The target was a LytR/AlgR family response regulator transcription factor from Eubacterium aggregans.

Target sequence: MSNEWDVLKENEYFPYTCGRETYLYMQKQIEDYRRRSDKLLVHIGKRSCFLKTESILFVEANRHHCIVRQVADRVEIDESITELSVGLPKHFLRVHRSFIINLYYIERLDYGRASLGHGIEVPIPKQRYREIKETVIARLGEIGLALDGQVVDS

Starting antibody Fv, with each chain numbered sequentially: VH: QVQLQQPGAELVRPGASVKLSCKASGYTFTRYDINWFKQRPDQGLEWIGRIAPHIGLVHYNQKFKDKAILTVDRSSSTAYMQLSSLTSEDSAVYYCTRMRYPSGSGDVKDYWGQGTSVTVSS VL: DVVMTQTPLSLPVSLGDQASISCRSSQTLQDFNSNNLLHWYLQKPGQSPKLLIYKVSNRASGVPDRFSGSGSGTDFTLKISRVEAEDLGVYFCSQTFLIPITFGGGTKLEIK

Structure prediction before any mutation:
Amino acid sequence: MSNEWDVLKENEYFPYTCGRETYLYMQKQIEDYRRRSDKLLVHIGKRSCFLKTESILFVEANRHHCIVRQVADRVEIDESITELSVGLPKHFLRVHRSFIINLYYIERLDYGRASLGHGIEVPIPKQRYREIKETVIARLGEIGLALDGQVVDS
Amino acid sequence: QVQLQQPGAELVRPGASVKLSCKASGYTFTRYDINWFKQRPDQGLEWIGRIAPHIGLVHYNQKFKDKAILTVDRSSSTAYMQLSSLTSEDSAVYYCTRMRYPSGSGDVKDYWGQGTSVTVSS
Amino acid sequence: DVVMTQTPLSLPVSLGDQASISCRSSQTLQDFNSNNLLHWYLQKPGQSPKLLIYKVSNRASGVPDRFSGSGSGTDFTLKISRVEAEDLGVYFCSQTFLIPITFGGGTKLEIK
């Protein structure tokens, strides 16, 4: 029985060669995955995929699944937004029951919306705006950033 | 007022590298991304990539990922693009931009540098 | 990559004419909430591009109301109700929905 890393399709970028070099490569990939927060393992049917967290703008709930909005693509994944939120780095914040944003992309926070650059916007619940704004400011501070774009020393 | 200052011209030899500058003034440099574009008469405008100055995060057009390196120097409010292994195909005007599509009252305007004309000649 | 196709490539007009420029994208530019990330620029000779219209129909600061944009999904139009001499140059549509950011090939607005 294959583990999750072995379910990738033949035409996905993954070496098929067998031998000691392949074994060492696979061990390295597994070890790197366990230590890194820059890759997110997600599932699409029987397939497992790695998404670069730095390329994720936001996540949107879609019924029982999520749409992960990347800078270059959109992909529907099997995980729920709640499941996904547990595994994301601390620069991701759930700002809406249906949206998680990547705070590295936040350019502006207004009443009712967050702006993520290139004209992309995500809704913020108006009745929770003050709470969410305070949380955004606090989380940005934890990662050395501020809403005005200053880099804050730790 | 907002300015993105670029040198007007660079003359470089084939095979060399050049580092193009984009000095920002009149706004908080780290608040907005800098995008870079290449313009040739026969190919129009091509997006090279963008850099988020506050964290140094870069996204490249795959066409340029082995050609261009985007960096920033926050202390001087300057963005840089290094072009390597220059050929005649790299002769173009290169723009840096603070791209904005206003989202609310008091939002800032879209702004483009004047461009640097790079000429690659033997 | 999202391919942006502009027509016509050249648009000769007389001053005072109405002008219409079409832009088609190879895939939808509409996001989850009817956001269409399609923009229009004007580039005059020797100048950098200047933003005219953003998000389909919003005029940038200082752009006269004779410029209007419309469309959704994959089909977009820029209209100039009465062309003036200052409107001459090359018009580009651009999308920012996905990277790489891509531009149409341009439409040269010129006097007959």

All structures here are models, and every reported effect on binding comes from computation rather than experiment.

## Step 1: CDR-H1 and CDR-H2

The first replacements were heavy-chain Asp33Ser + Ile55Arg. Asp33 sat near the like-charged target Glu107, and Ile55 packed against target Tyr104 and Leu145.

Predicted binding was stronger, and this design became the parent. Ser33 hydrogen-bonded to Glu107 through the backbone, while Arg55 kept the packing, as its long aliphatic stem allows. Relief of charge repulsion plausibly helped, though neither replacement was tested alone.

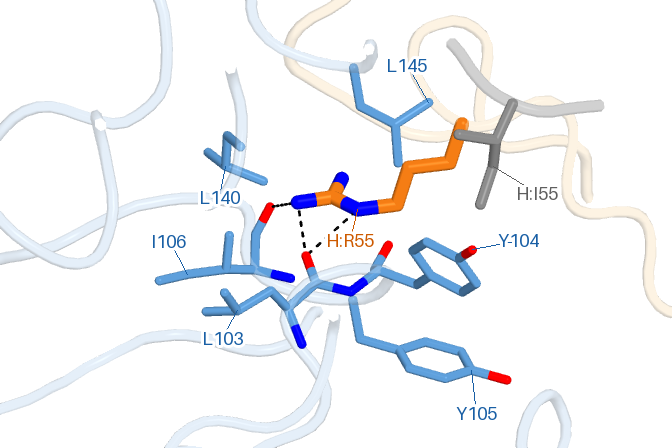
Heavy-chain Ile55Arg near target Tyr104 and Leu145, with the old side chain gray, the new one orange and target residues blue. Only one of the repeated predictions is pictured each time, with dashes for its possible hydrogen bonds; the text goes by what most predictions agree on, which may be fewer bonds.

## Step 2: CDR-H2 and CDR-H3

Next came heavy-chain Leu57Tyr + Ser103Ile. Leu57 rested on target Glu54 and Tyr105, while Ser103 hydrogen-bonded to target Asp110 and Ser115.

The pair was expected to hurt binding badly, so the parent stayed. No reliable pose emerged. Isoleucine cannot make serine's side-chain hydrogen bonds, but the bulkier tyrosine may also have contributed.

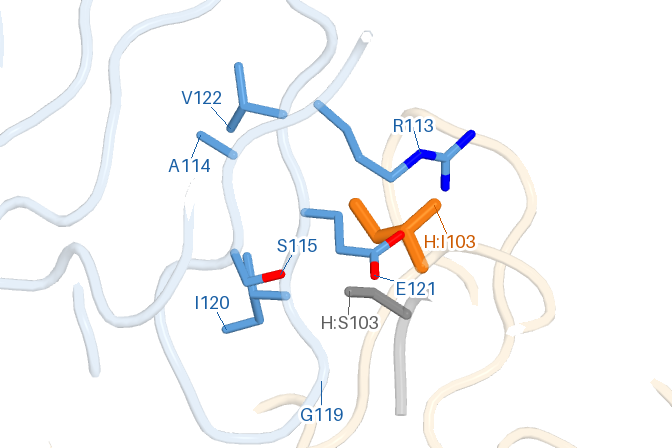
Heavy-chain Ser103Ile, overlaid on the parent's pose, near target Arg113, Ser115 and Glu121.

## Step 3: CDR-H3 and CDR-L2

Heavy-chain Arg100Trp + light-chain Lys55Ser replaced two basic residues. Arg100 formed a salt bridge with target Glu107 and lay against the like-charged Arg108. Lys55 paired with target Glu121 and contacted Gly119.

Predicted binding was far weaker, and both were dropped. The complex could not be modelled with confidence, perhaps because both glutamates had lost their charge partners.

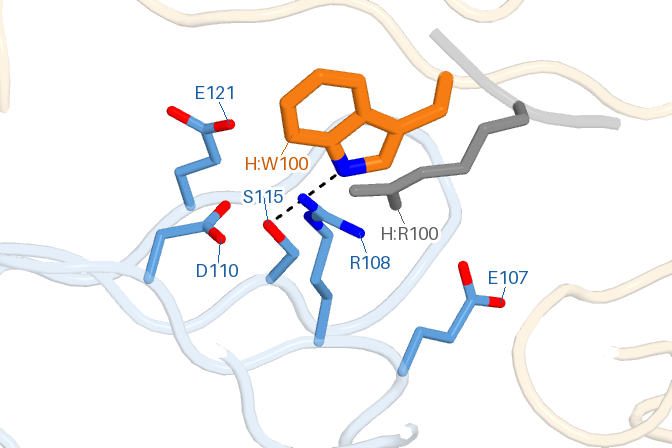
Heavy-chain Arg100Trp near target Glu107 and Arg108.

## Step 4: CDR-L3

Light-chain Leu98Ile altered a residue lying against the target loop at Ala72 and Asp73.

This small replacement made predicted binding much weaker and was rejected. The binder's placement became uncertain. Isoleucine branches closer to the backbone, which may have disturbed the loop's fit, although the contacts did not establish this.

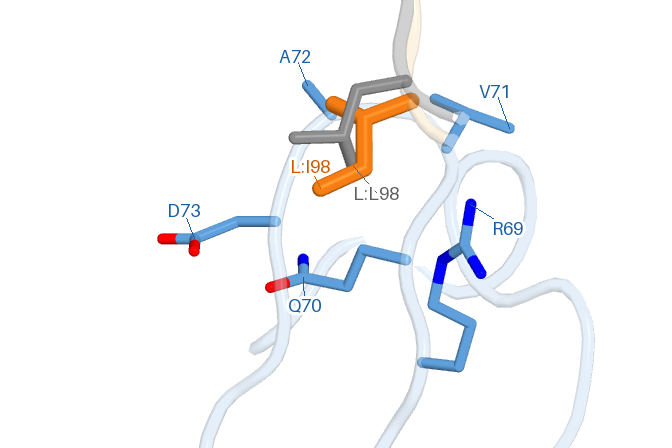
Light-chain Leu98Ile beside target Ala72 and Asp73.

## Step 5: CDR-H1 and CDR-H3

In heavy-chain Thr30Ile + Asp107Gln, the threonine had no consistent target contact. The aspartate formed a salt bridge with target Arg108, though it also lay near target Asp110.

Together they were expected to hurt greatly and were not kept. There was no dependable pose to inspect. Neutral glutamine could not preserve the salt bridge, a possible cause, but Thr30Ile was not ruled out.

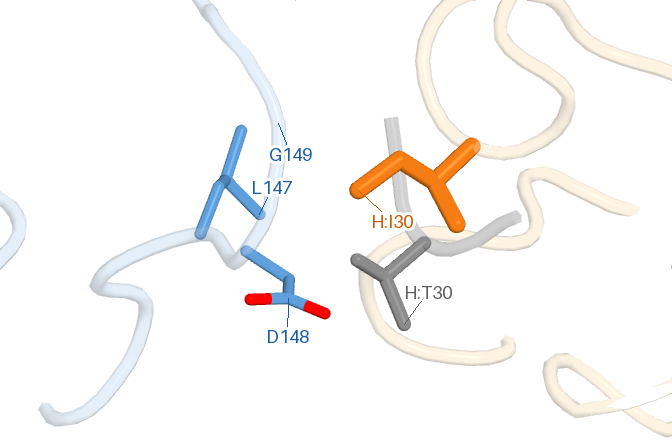
Heavy-chain Thr30Ile near target Leu147, Asp148 and Gly149.

## Step 6: CDR-H3 and CDR-L3

This step combined heavy-chain Asp107Glu + light-chain Phe97Tyr. Asp107 paired with target Arg108, while Phe97 packed on target Arg74 and made a backbone hydrogen bond to Arg69.

The parent remained, as predicted binding was far weaker. Tyr97 added a hydrogen bond to Arg74, but the new glutamate made no lasting contact, and heavy-chain Arg100 lost its salt bridge to target Glu107. With step 5, this suggested that aspartate's short reach mattered as well as its charge, though neither step isolated it.

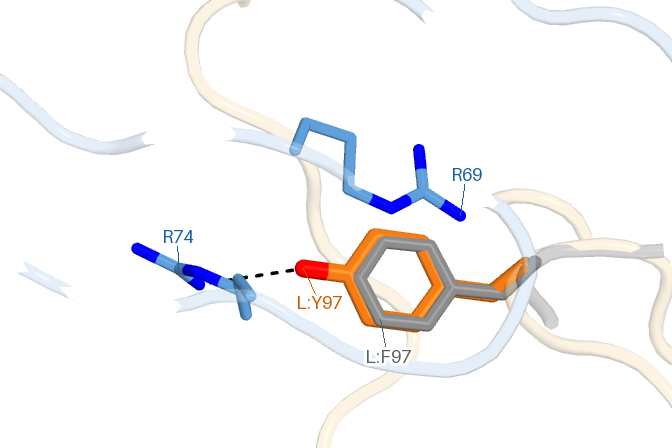
Light-chain Phe97Tyr beside target Arg69 and Arg74.

## Step 7: CDR-H3 and CDR-L3

Heavy-chain Gly106His + light-chain Thr96Glu followed. Gly106 only grazed target Ser154, whereas Thr96 packed against target His118 and hydrogen-bonded to its backbone.

Much weaker predicted binding ruled the pair out. Its docking was unresolved. Either larger side chain could have been hard to accommodate, one replacing a flexible glycine and the other a compact threonine.

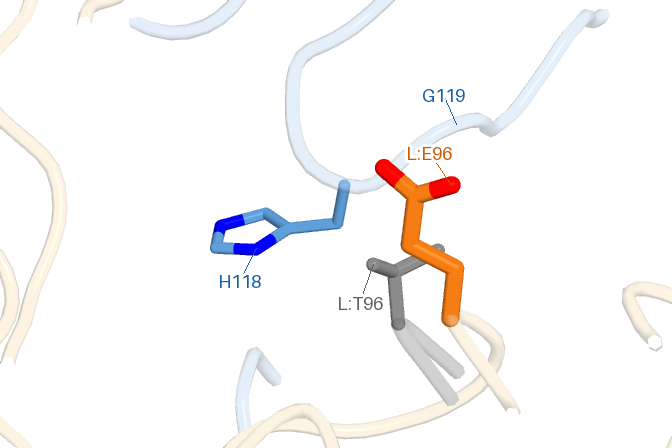
Light-chain Thr96Glu beside target His118 and Gly119.

## Step 8: CDR-H3 and CDR-L3

The replacements were heavy-chain Ser105Asp + light-chain Ile99Tyr. Ser105 brushed target Arg108. Ile99 packed on target Val71 and Ala72, with a backbone-to-backbone hydrogen bond to Val71.

They were expected to hurt considerably and were discarded. Asp105 still only brushed Arg108. Tyr99 kept its Val71 contacts but left Ala72 for target His118, while heavy-chain Arg50 lost its hydrogen bond and packing there. The tyrosine may have traded a well-fitted contact for a poorer one.

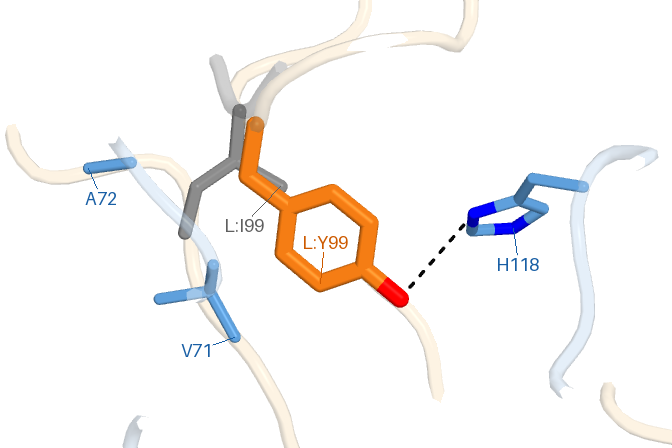
Light-chain Ile99Tyr among target Val71, Ala72 and His118.

## Step 9: CDR-H2 and CDR-L1

Heavy-chain Arg50Phe + light-chain Phe32Ser came next. Arg50 packed against and hydrogen-bonded to target His118. Phe32 covered a target patch including Phe58, Phe99, Val122 and Pro123.

Predicted binding became far weaker, leaving the parent in place. No convincing complex was obtained. Phenylalanine lacks arginine's hydrogen-bond donors, and serine is too small to cover that largely hydrophobic patch, so either could have been responsible.

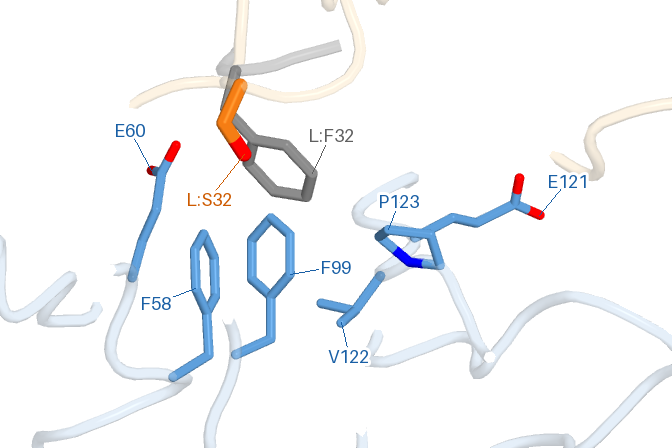
Light-chain Phe32Ser near target Phe58, Phe99 and Pro123.

## Step 10: CDR-L3

Light-chain Ile99Asn revisited the residue resting on target Val71 and Ala72.

It was expected to hurt severely and was set aside. The model gave no trustworthy pose. With step 8, this suggested that these nonpolar neighbours suited a medium aliphatic side chain better than a polar or large aromatic one.

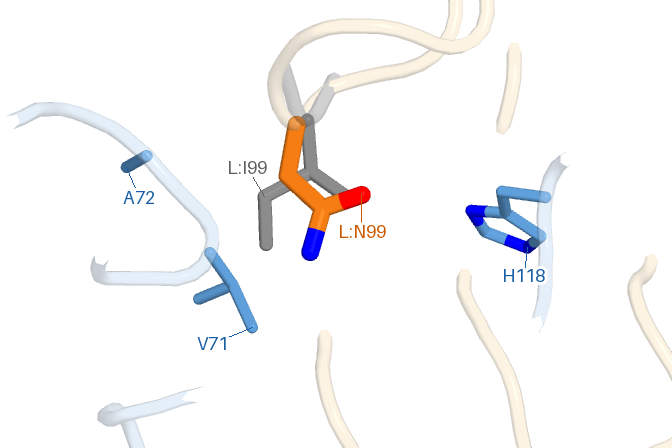
Light-chain Ile99Asn, overlaid on the parent's pose, near target Val71, Ala72 and His118.

## Step 11: CDR-L3

Light-chain Thr96Ile + Phe97Leu changed adjacent residues. Thr96 contacted target His118, and Phe97 contacted target Arg69 and Arg74.

Predicted binding was much weaker, and neither was retained. The binding mode was left uncertain. Removing threonine's hydroxyl or the flat ring against Arg74 might explain it.

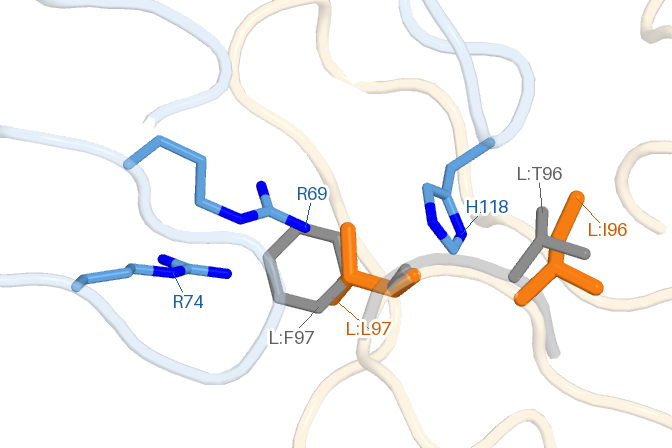
Light-chain Thr96Ile + Phe97Leu with target Arg69, Arg74 and His118.

## Step 12: CDR-H1 and CDR-H3

Heavy-chain Asn35Gln + Tyr101Thr involved one target loop. Asn35 hydrogen-bonded to its His118, and Tyr101 lay over His118 and Gly119.

This combination was expected to hurt substantially, so the parent stood. The binder could not be placed reliably. A longer amide may have missed the hydrogen bond, and threonine offered much less packing surface than tyrosine.

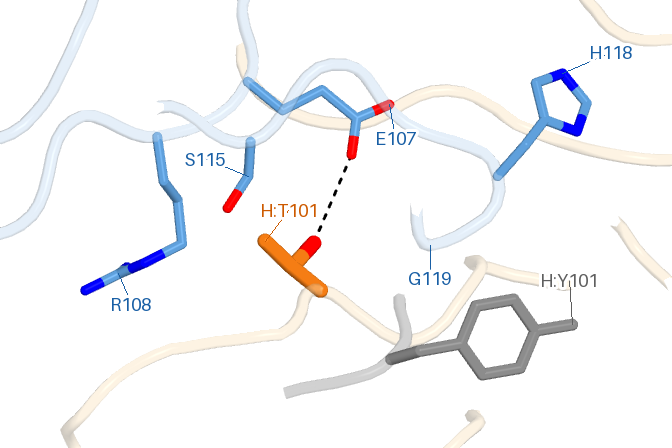
Heavy-chain Tyr101Thr near target His118 and Gly119.

## Step 13: CDR-H3

Heavy-chain Gly106Val was tried alone, at the glycine that skimmed target Ser154.

It was rejected for far weaker predicted binding. Val106 found no stable contact, and neighbouring Asp107 lost its salt bridge to target Arg108. Heavy-chain Ser103 exchanged its bond to target Asp110 for bonds to Glu121. Glycine probably permitted a loop shape that larger residues disfavored, consistent with step 7.

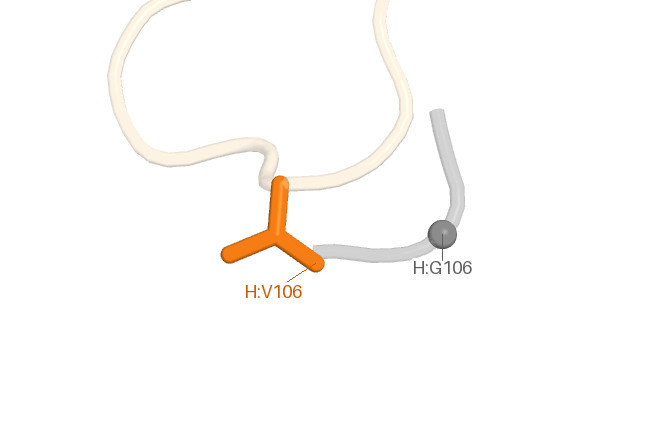
Heavy-chain Gly106Val, with the parent overlaid on the new pose and no target residue near enough to draw.

## Step 14: CDR-H2

Heavy-chain Ala52Leu enlarged a residue with no regular target contact.

The replacement was expected to help, and it entered the parent. Leu52 packed against the helical target residue Tyr105, while heavy-chain Leu57 gave up that contact. Leucine presumably filled space beside the ring that alanine could not reach.

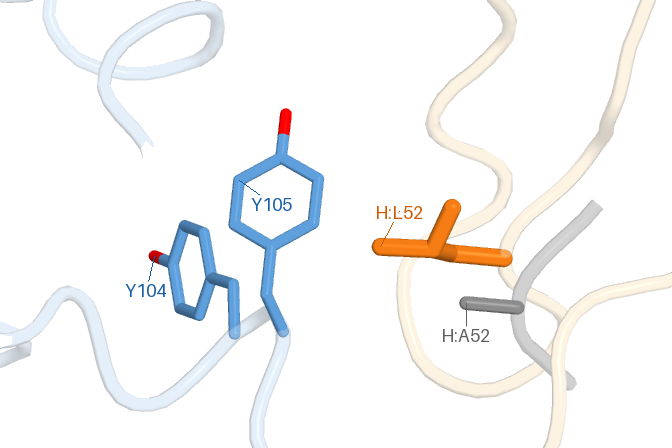
Heavy-chain Ala52Leu beside target Tyr104 and Tyr105.

## Step 15: CDR-H3

Heavy-chain Ser103Lys replaced a serine that hydrogen-bonded to target Asp110 and Ser115 and, through the backbone, to Arg113.

Predicted binding was far weaker, so serine stayed. No well-defined pose resulted. As with isoleucine in step 2, the site seemed to favor a small hydroxyl-bearing residue, even with an acidic partner available for lysine.

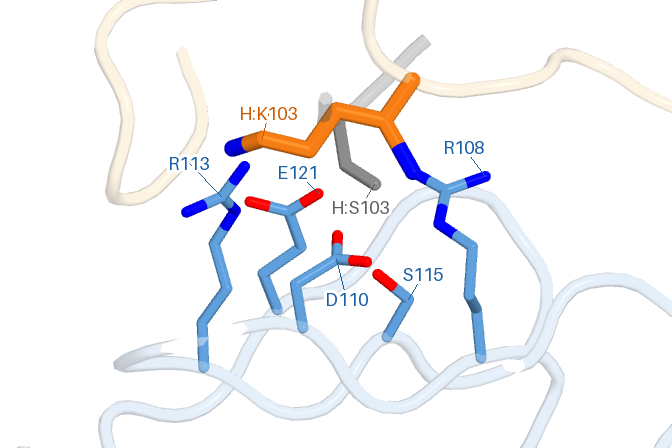
Heavy-chain Ser103Lys among target Asp110, Arg113 and Ser115.

## Step 16: CDR-H3 and CDR-L1

Heavy-chain Gly104Ser + light-chain Asp31Glu lengthened two residues. Gly104 made only glancing contact with target Arg108, Asp110 and Arg113, and Asp31 had no persistent partner in this parent.

Stronger predicted binding made this the new parent. Ser104 hydrogen-bonded to Arg108, while Glu31 packed on target Phe58 and formed a salt bridge with Arg69. Added reach probably helped, but the contribution of each replacement was unknown.

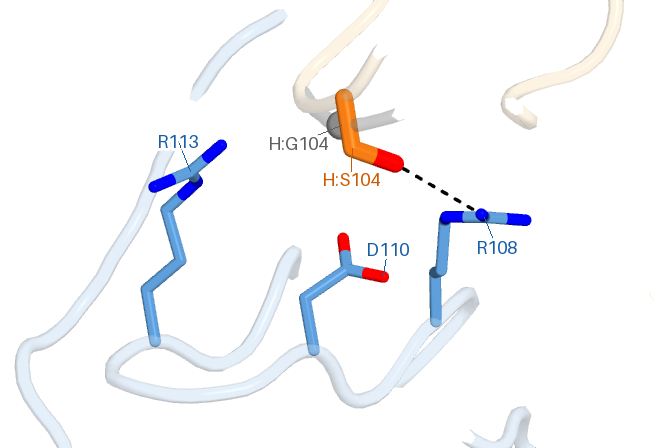
Heavy-chain Gly104Ser near target Arg108, Asp110 and Arg113.

## Step 17: CDR-H2 and CDR-L3

In heavy-chain His54Phe + light-chain Thr96Tyr, both old residues hydrogen-bonded to the target backbone. His54 bonded to Gly144 and packed on Leu145, while Thr96 bonded to and packed on His118.

The pair was expected to hurt greatly and was not adopted. Both rings kept the packing but lost the hydrogen bonds, and heavy-chain Arg100, Ser103 and Ser104 also lost polar contacts. Packing apparently could not compensate. All three Thr96 replacements fitted a preference for a short hydroxyl side chain, though none was tested alone.

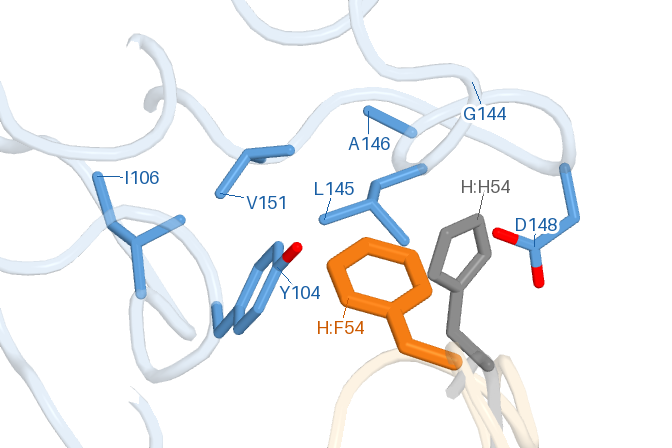
Heavy-chain His54Phe beside target Gly144 and Leu145.

## The resulting design

The best design came from step 16 and carried heavy-chain Asp33Ser + Ala52Leu + Ile55Arg + Gly104Ser with light-chain Asp31Glu. Its interface was modelled confidently, and its predicted binding was far stronger than that of the starting antibody.

Final sequence: VH: QVQLQQPGAELVRPGASVKLSCKASGYTFTRYSINWFKQRPDQGLEWIGRILPHRGLVHYNQKFKDKAILTVDRSSSTAYMQLSSLTSEDSAVYYCTRMRYPSSSGDVKDYWGQGTSVTVSS VL: DVVMTQTPLSLPVSLGDQASISCRSSQTLQEFNSNNLLHWYLQKPGQSPKLLIYKVSNRASGVPDRFSGSGSGTDFTLKISRVEAEDLGVYFCSQTFLIPITFGGGTKLEIK

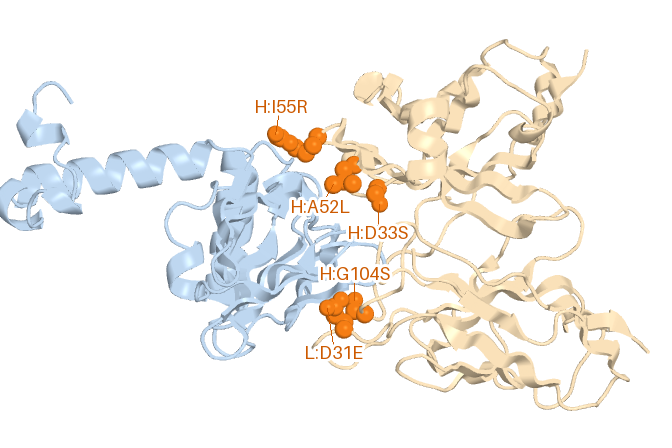
The final complex, with the target pale blue, the binder pale orange and side chains that differ from the start as orange spheres.

## What the predictions favored

The predictions favored surrounding target His118 with precisely sized hydrogen-bonding residues (heavy-chain Asn35 and Arg50, light-chain Thr96), alongside the ring of heavy-chain Tyr101. They also favored complementary charges: heavy-chain Arg100 and Asp107 for target Glu107 and Arg108, and light-chain Glu31 and Lys55 for target Arg69 and Glu121. Small serines at heavy-chain 103 and 104 suited target Asp110 and Arg108.

Nonpolar surfaces called for matching shapes: heavy-chain Leu52 on target Tyr105, light-chain Phe32 on the target's Phe58 and Phe99 patch, and light-chain Leu98 and Ile99 along target Val71 to Asp73.

The clearest things to avoid, each tested alone, were heavy-chain Ser103Lys and Gly106Val and light-chain Leu98Ile and Ile99Asn. Paired replacements argued less directly against removing salt bridges, trading hydrogen bonds for bulk, or keeping an acid at heavy-chain 33 beside target Glu107. The predicted gains came with relieving that repulsion or extending underused side chains while preserving the established interface.